Biochemist: The target is the type 4 fimbrial biogenesis protein PilZ, from Gammaproteobacteria.

Target sequence: MSEQNLAIQSGIVRLDIADRAELCAAYMPFITNGGLFVKQQYLTNAYYDMGADVFLLMHLVEQNERMPVAGKVVWVTPRNTGSPRPPGIGVQFAAQDNGATQQRLETLLAGMLENRRTSYTM

Starting nanobody, numbered sequentially along the chain: QVQLQESGGGLVQAGGSLRLSCTTSGFTISNAFISWFRQAPGEEREFVGRIINIIGSTRYADSVKGRFTISRDNAKNTFYLQMNSLKTEDTAVYYCAALVAEDMEDYWGQGTQVTVSS

The predicted pose of the binder on its target:
Amino acid sequence: MSEQNLAIQSGIVRLDIADRAELCAAYMPFITNGGLFVKQQYLTNAYYDMGADVFLLMHLVEQNERMPVAGKVVWVTPRNTGSPRPPGIGVQFAAQDNGATQQRLETLLAGMLENRRTSYTM
Amino acid sequence: QVQLQESGGGLVQAGGSLRLSCTTSGFTISNAFISWFRQAPGEEREFVGRIINIIGSTRYADSVKGRFTISRDNAKNTFYLQMNSLKTEDTAVYYCAALVAEDMEDYWGQGTQVTVSS
């Protein structure tokens, strides 16, 4: 059985975050409970509707840390919009972990952004 | 050691009901992602449904939606697949699988046979 087919059918999104710069670019601090923008390339041509529940399987490569995160799609940039923006989904982290994912990621990024509080993204 | 064991399979007449159990051990189930799959002879394995345990979110294949329900008993480390209004097309070996948060690996049970007679 193909791992890609299982993930698409099951709602699992697997991604490697290579370094803190990549994490910073993807992290969405303005989302309640925190969020992560996932480019379509990680979704293997799957489509996700607004409000869909997903299970993110994040590997923070530099930390050698694996973070399973339940979340909900709160934004979709579809293909063929005429916009140069890449397609993808914005995933809001579920509140049921009491903010643990948000706290961990903001701790990692605060150490990186301490002297430069300018937006890398959005 | 991570283990999953299905039980509750058997022979049932069309229109009947059956409840499968998936008893788990060797991992923390709170963050687990549990799925049910089935496979008939000569066919590819088919997704049936899944639960994201920490939020209780379930999702089902269109072929079983409204007839099958996933539930759990966290105190017993057990997940259930309640199958109602069974059809002969539901005949298959049913598997539970877990994505275990501690090591992010997939684990599979041995499967249990469900046979629906007309």

Structural biologist: All structures here, and all verdicts on binding, are computed rather than measured.

Biochemist: With the starting nanobody as our reference, what does I55Y in CDR2 do?

Structural biologist: It is predicted to bind far worse. Binder I55 rests against target D53, A70 and Q96, whereas the tyrosine variant cannot be placed reliably on the target. The ring may be too bulky for this spot.

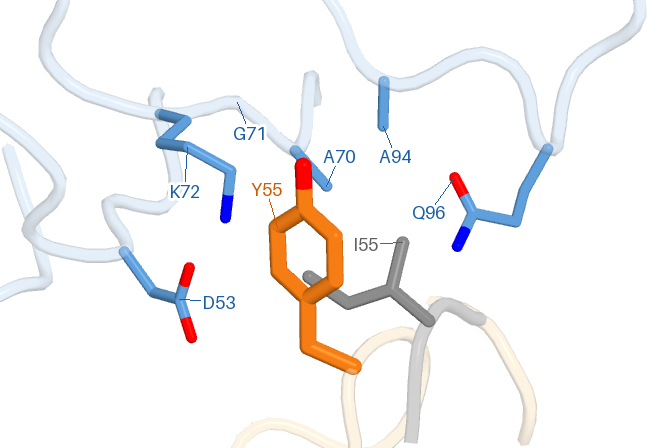
I55Y near target D53, A70 and Q96, with the old side chain gray, the new one orange and target residues blue. Dashes in these pictures mark polar contacts in a single prediction; the text goes by what most predictions agree on, which may be fewer bonds.

Biochemist: What about L99I in CDR3?

Structural biologist: The modelled interface improves. Leucine touches target I12, F55 and L57; isoleucine keeps I12 and L57, and binder I54 loses target D97. Those losses don't explain the gain, though branching nearer the backbone might suit this hydrophobic patch. This variant becomes the reference.

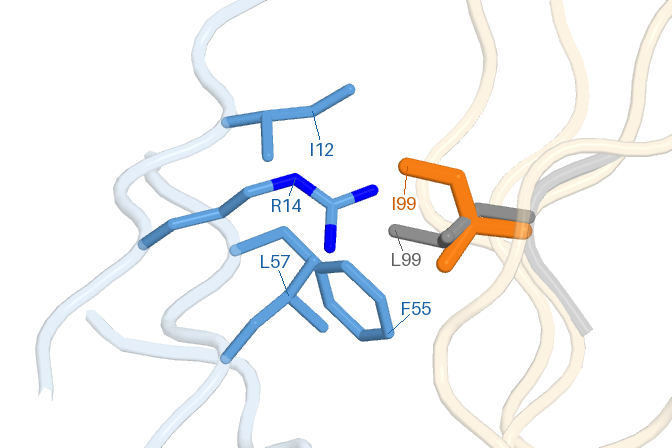
L99I beside target I12, R14, F55 and L57.

Biochemist: How does F33I in CDR1 fare?

Structural biologist: It is a much poorer predicted binder. The phenylalanine lies against target S10, I12 and F55, and with isoleucine no dependable binding arrangement emerges. Both are hydrophobic, so the ring's reach and flat face probably matter.

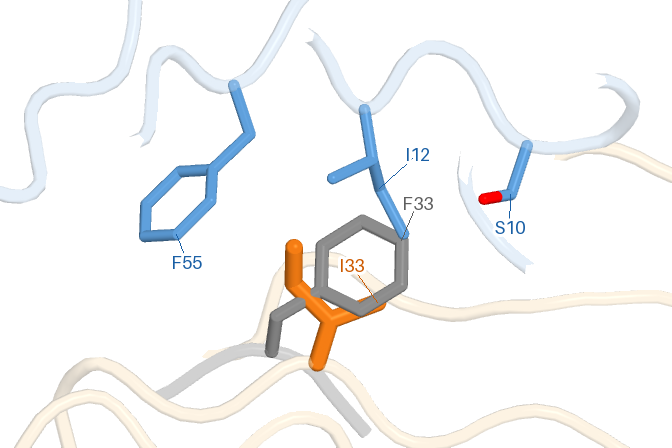
F33I with target S10, I12 and F55.

Biochemist: Back in CDR2, what happens with I55H?

Structural biologist: The replacement is predicted to be very harmful. Isoleucine's fit against target D53, A70 and Q96 gives way to an uncertain complex. Histidine and tyrosine both bring flat rings with polar groups, which suggests that the site prefers a compact aliphatic side chain.

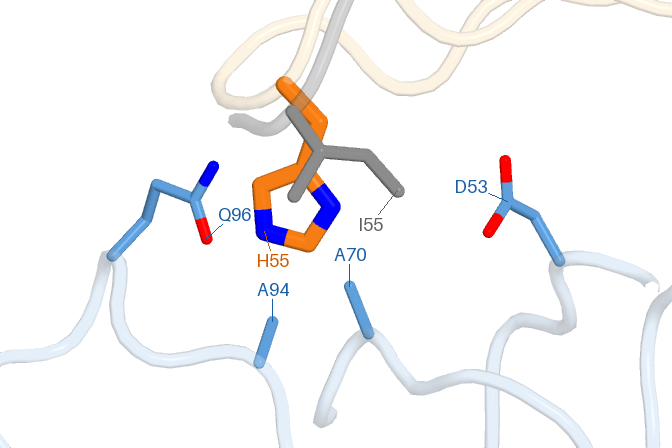
I55H laid onto the reference pose, near target D53, A70 and Q96.

Biochemist: And I52W, in the same loop?

Structural biologist: The modelled interface deteriorates sharply. In the reference, binder I52 sits against target D53, V54 and F55, a stretch of strand. With tryptophan the nanobody has no convincing placement, plausibly because the large indole crowds that strand.

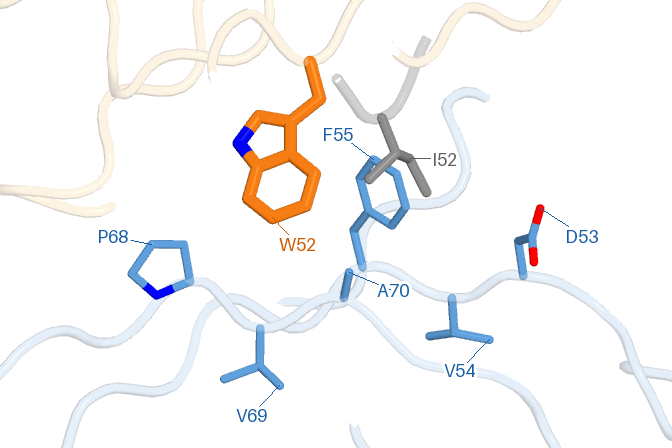
I52W alongside target D53, V54, F55 and A70.

Biochemist: What comes of M104F in CDR3?

Structural biologist: It is a better predicted binder. Methionine contacts target L57 and R66, and its backbone hydrogen-bonds to target R14. Phenylalanine preserves all that and also reaches target M58, M67 and P68, so a broad ring seems to cover this strand surface more fully. Elsewhere, binder N31, F37 and I54 pick up target P68, M1 and D97, respectively. The reference now carries L99I and M104F.

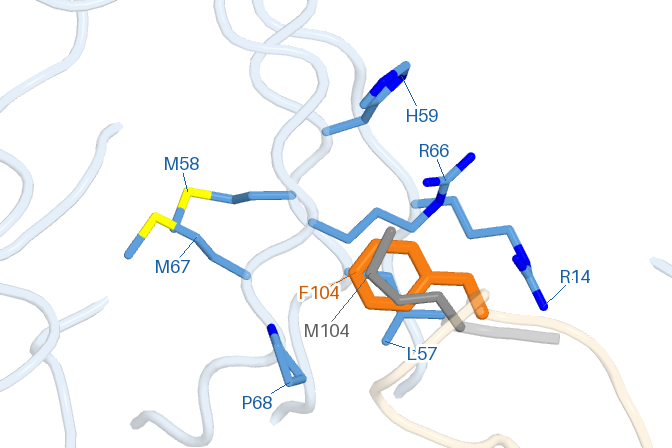
M104F among target R14, L57, M58, R66, M67 and P68.

Biochemist: How does R59K in CDR2 compare?

Structural biologist: It is predicted to be harmless, with no real gain. Either side chain hydrogen-bonds to the backbone of target Q9, so these long, positive residues appear to do the same job. Lysine also leans on Q9, while binder F37 loses target M1. The reference keeps arginine.

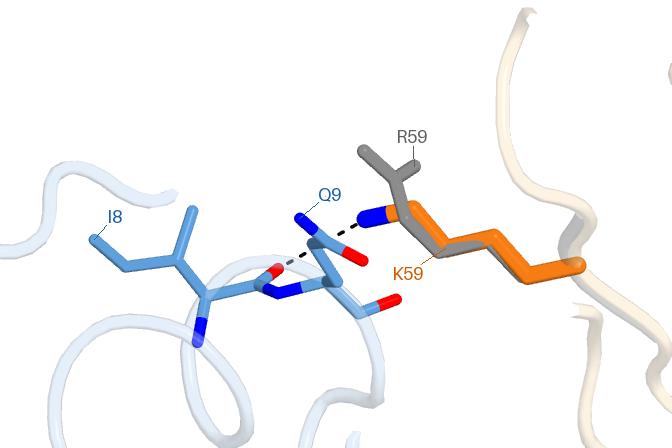
R59K next to target I8 and Q9.

Biochemist: What is the effect of F104E in CDR3?

Structural biologist: The variant is predicted to bind much worse. Glutamate touches target R66 and forms a salt bridge with it, but gives up target L57, M58, M67 and P68 and the backbone hydrogen bond to R14. Binder F37 also loses target M1, and binder R59 its bond to target Q9. Apparently a charge pair cannot make up for broad nonpolar contact here.

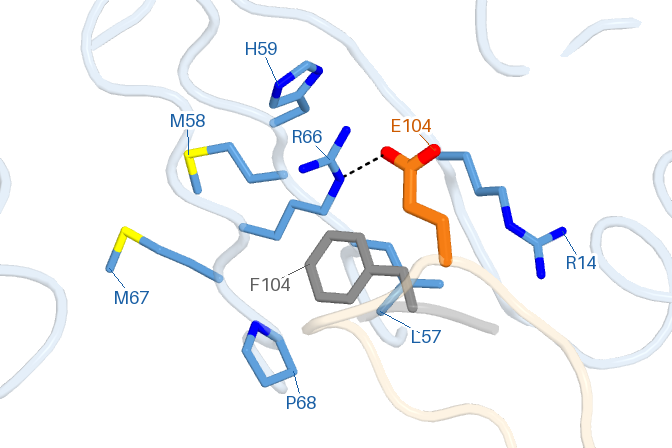
F104E with target R14, L57, M58, R66, M67 and P68.

Biochemist: And A32F in CDR1?

Structural biologist: That replacement is predicted to be helpful. Alanine and phenylalanine both merely graze target F55, so the benefit is probably indirect, perhaps through a shift in the loop. Binder N31 gains contact with target F55 and a hydrogen bond to the backbone of target P68, and binder S35 gains a hydrogen bond to target S10. Against that, binder F37, I52 and R59 lose their links to target M1, V54 and Q9, respectively. A32F joins L99I and M104F in the reference.

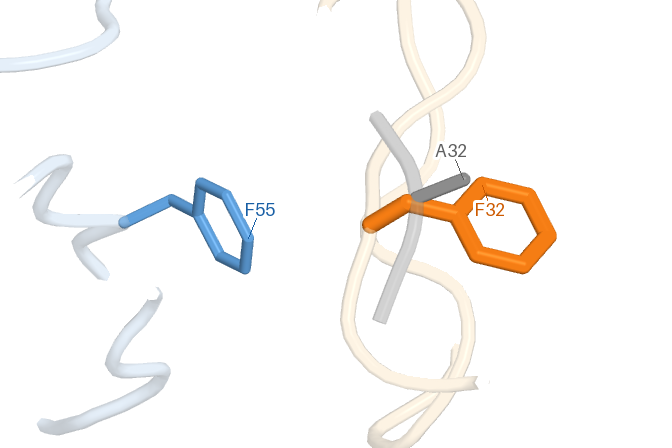
A32F near target F55.

Biochemist: What does I99W do in CDR3?

Structural biologist: It makes a far poorer predicted binder. In the current reference, I99 nestles between L6 and A7 of a target helix and L57 of a target strand. Tryptophan leaves the binding mode unresolved, likely because that space cannot hold its double ring.

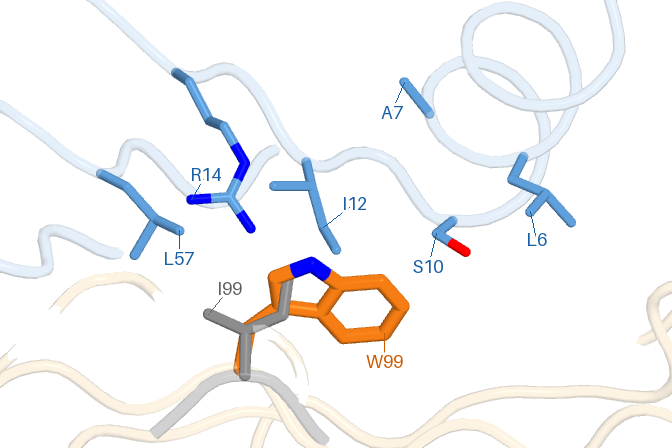
I99W amid target L6, A7, I12 and L57.

Biochemist: What about its neighbour, with A98V?

Structural biologist: The modelled interface deteriorates greatly. Alanine only brushes target L6, and valine makes no consistent contact with the target, although binder I99 gains target I12. The contacts don't account for so large an effect. Perhaps the extra bulk disturbs the base of CDR3.

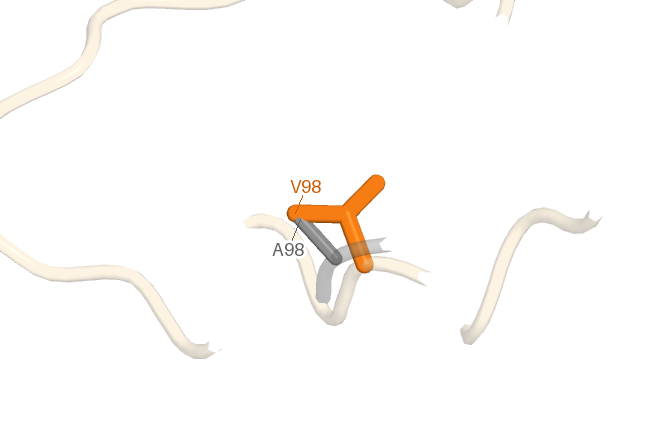
A98V, with no target residue close enough to be drawn.

Biochemist: How does I52Y in CDR2 turn out?

Structural biologist: It is predicted to be strongly harmful. Tyrosine retains isoleucine's contact with target F55 and adds target A70. However, binder N31 loses target F55 and its hydrogen bond to the P68 backbone, and binder F33 loses target S10. Taken with I52W, this suggests that a large ring here spoils the surrounding fit.

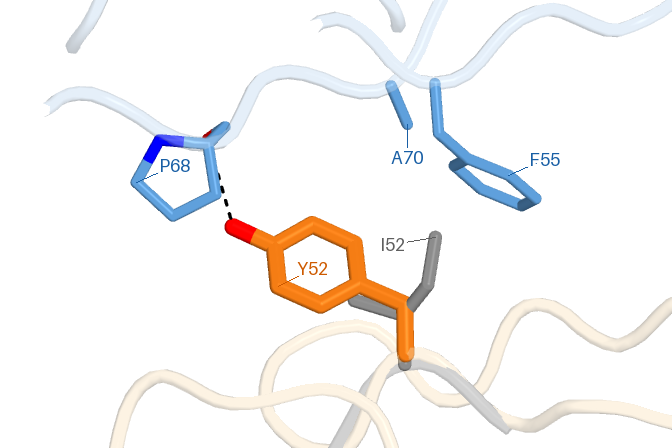
I52Y near target F55, P68 and A70, with the reference binder laid onto the new pose.

Biochemist: And D106H in CDR3?

Structural biologist: This variant is predicted to bind far worse. Aspartate touches target L6 and forms a salt bridge with target R14; histidine instead contacts and hydrogen-bonds to target E3. Binder I99 gains target I12, but binder N31, F37 and A97 lose target F55, Q9 and L6, respectively. Removing the negative charge opposite R14 is a likely cause, though the other losses may contribute.

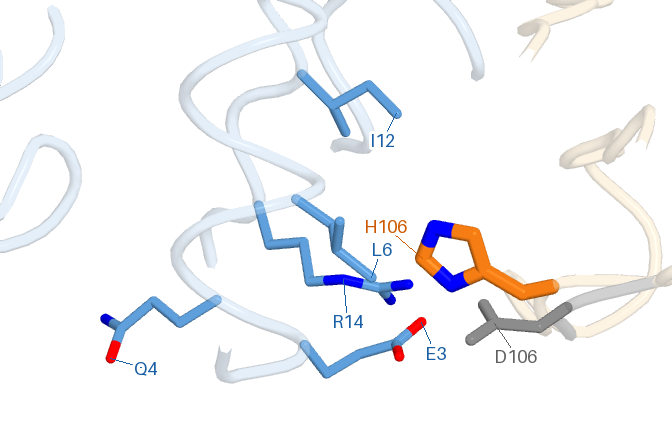
D106H with target E3, L6 and R14.

Biochemist: What happens with N31Y in CDR1?

Structural biologist: It is a poorer predicted binder. Asparagine touches target F55 and P68 and hydrogen-bonds to the P68 backbone. Tyrosine still lies against P68 but has neither the bond nor the F55 contact. The short amide seems better sized to reach that backbone.

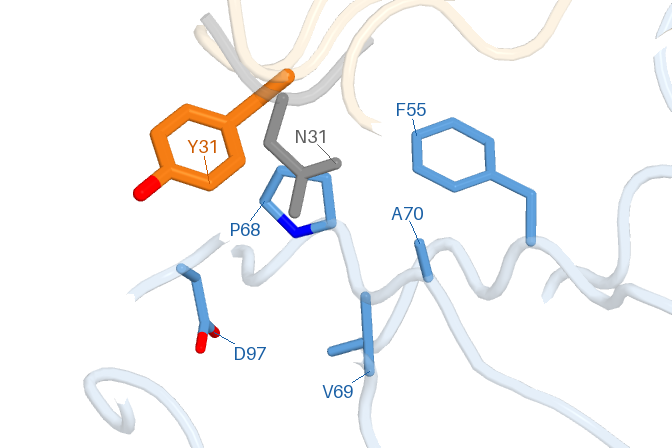
N31Y beside target F55, P68 and A70.

Biochemist: How about R50Y in CDR2?

Structural biologist: The modelled interface deteriorates severely. Binder R50 rests on target S10, and the tyrosine variant yields no trustworthy complex. That contact alone says little about why, but a rigid ring may not fit where a flexible, charged chain does.

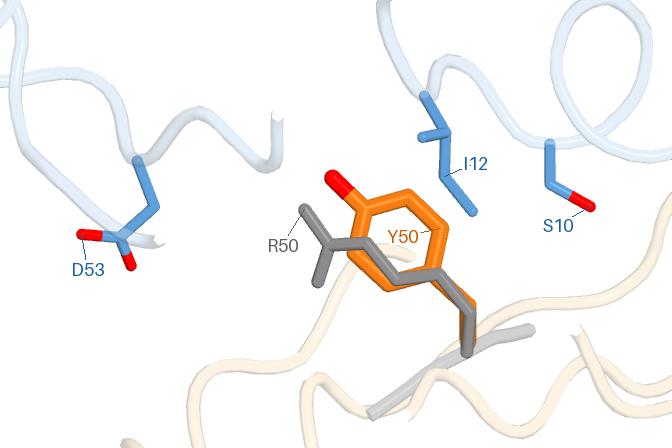
R50Y near target S10, I12 and D53.

Biochemist: What does F104I in CDR3 give?

Structural biologist: A much poorer predicted binder. Phenylalanine spans target L57, M58, R66 and M67, with its backbone bonded to target R14, while isoleucine leaves the nanobody's position in doubt. Since methionine is workable and phenylalanine preferred, the site seems to need reach as well as nonpolar character.

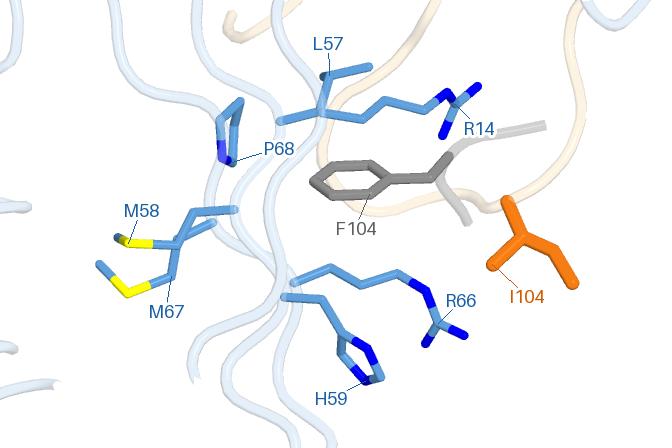
F104I laid onto the reference pose, among target R14, L57, M58, R66 and M67.

Biochemist: Which design is best overall?

Structural biologist: The one carrying A32F, L99I and M104F, which is predicted to bind far better than the start and has a confidently modelled interface.

Its sequence: QVQLQESGGGLVQAGGSLRLSCTTSGFTISNFFISWFRQAPGEEREFVGRIINIIGSTRYADSVKGRFTISRDNAKNTFYLQMNSLKTEDTAVYYCAAIVAEDFEDYWGQGTQVTVSS

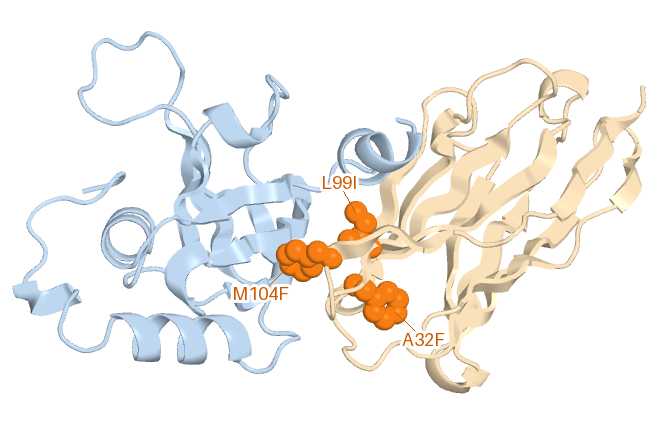
The whole final complex, with the target pale blue, the binder pale orange and the side chains that differ from the start as orange spheres.

Biochemist: So what does PilZ want from a binder?

Structural biologist: The predictions favor closely fitted hydrophobic side chains. On the binder, that means phenylalanine at 33 against target S10, I12 and F55, and at 104 across target L57, M58, R66 and M67. Isoleucine suits binder positions 52, 55 and 99, facing target F55, A70 and L57, respectively.

They also favor specific polar partners: binder D106 opposite target R14, and the small amide of binder N31 at the target P68 backbone. Binder position 59 accepts arginine or lysine, and phenylalanine at 32 appears to help indirectly.

They disfavor the rings tried at binder positions 31, 50, 52, 55, 99 and 106, valine in place of A98, isoleucine at 33 or 104, and glutamate at 104. Even a new salt bridge or hydrogen bond can accompany poorer predicted binding when the surrounding contacts are lost.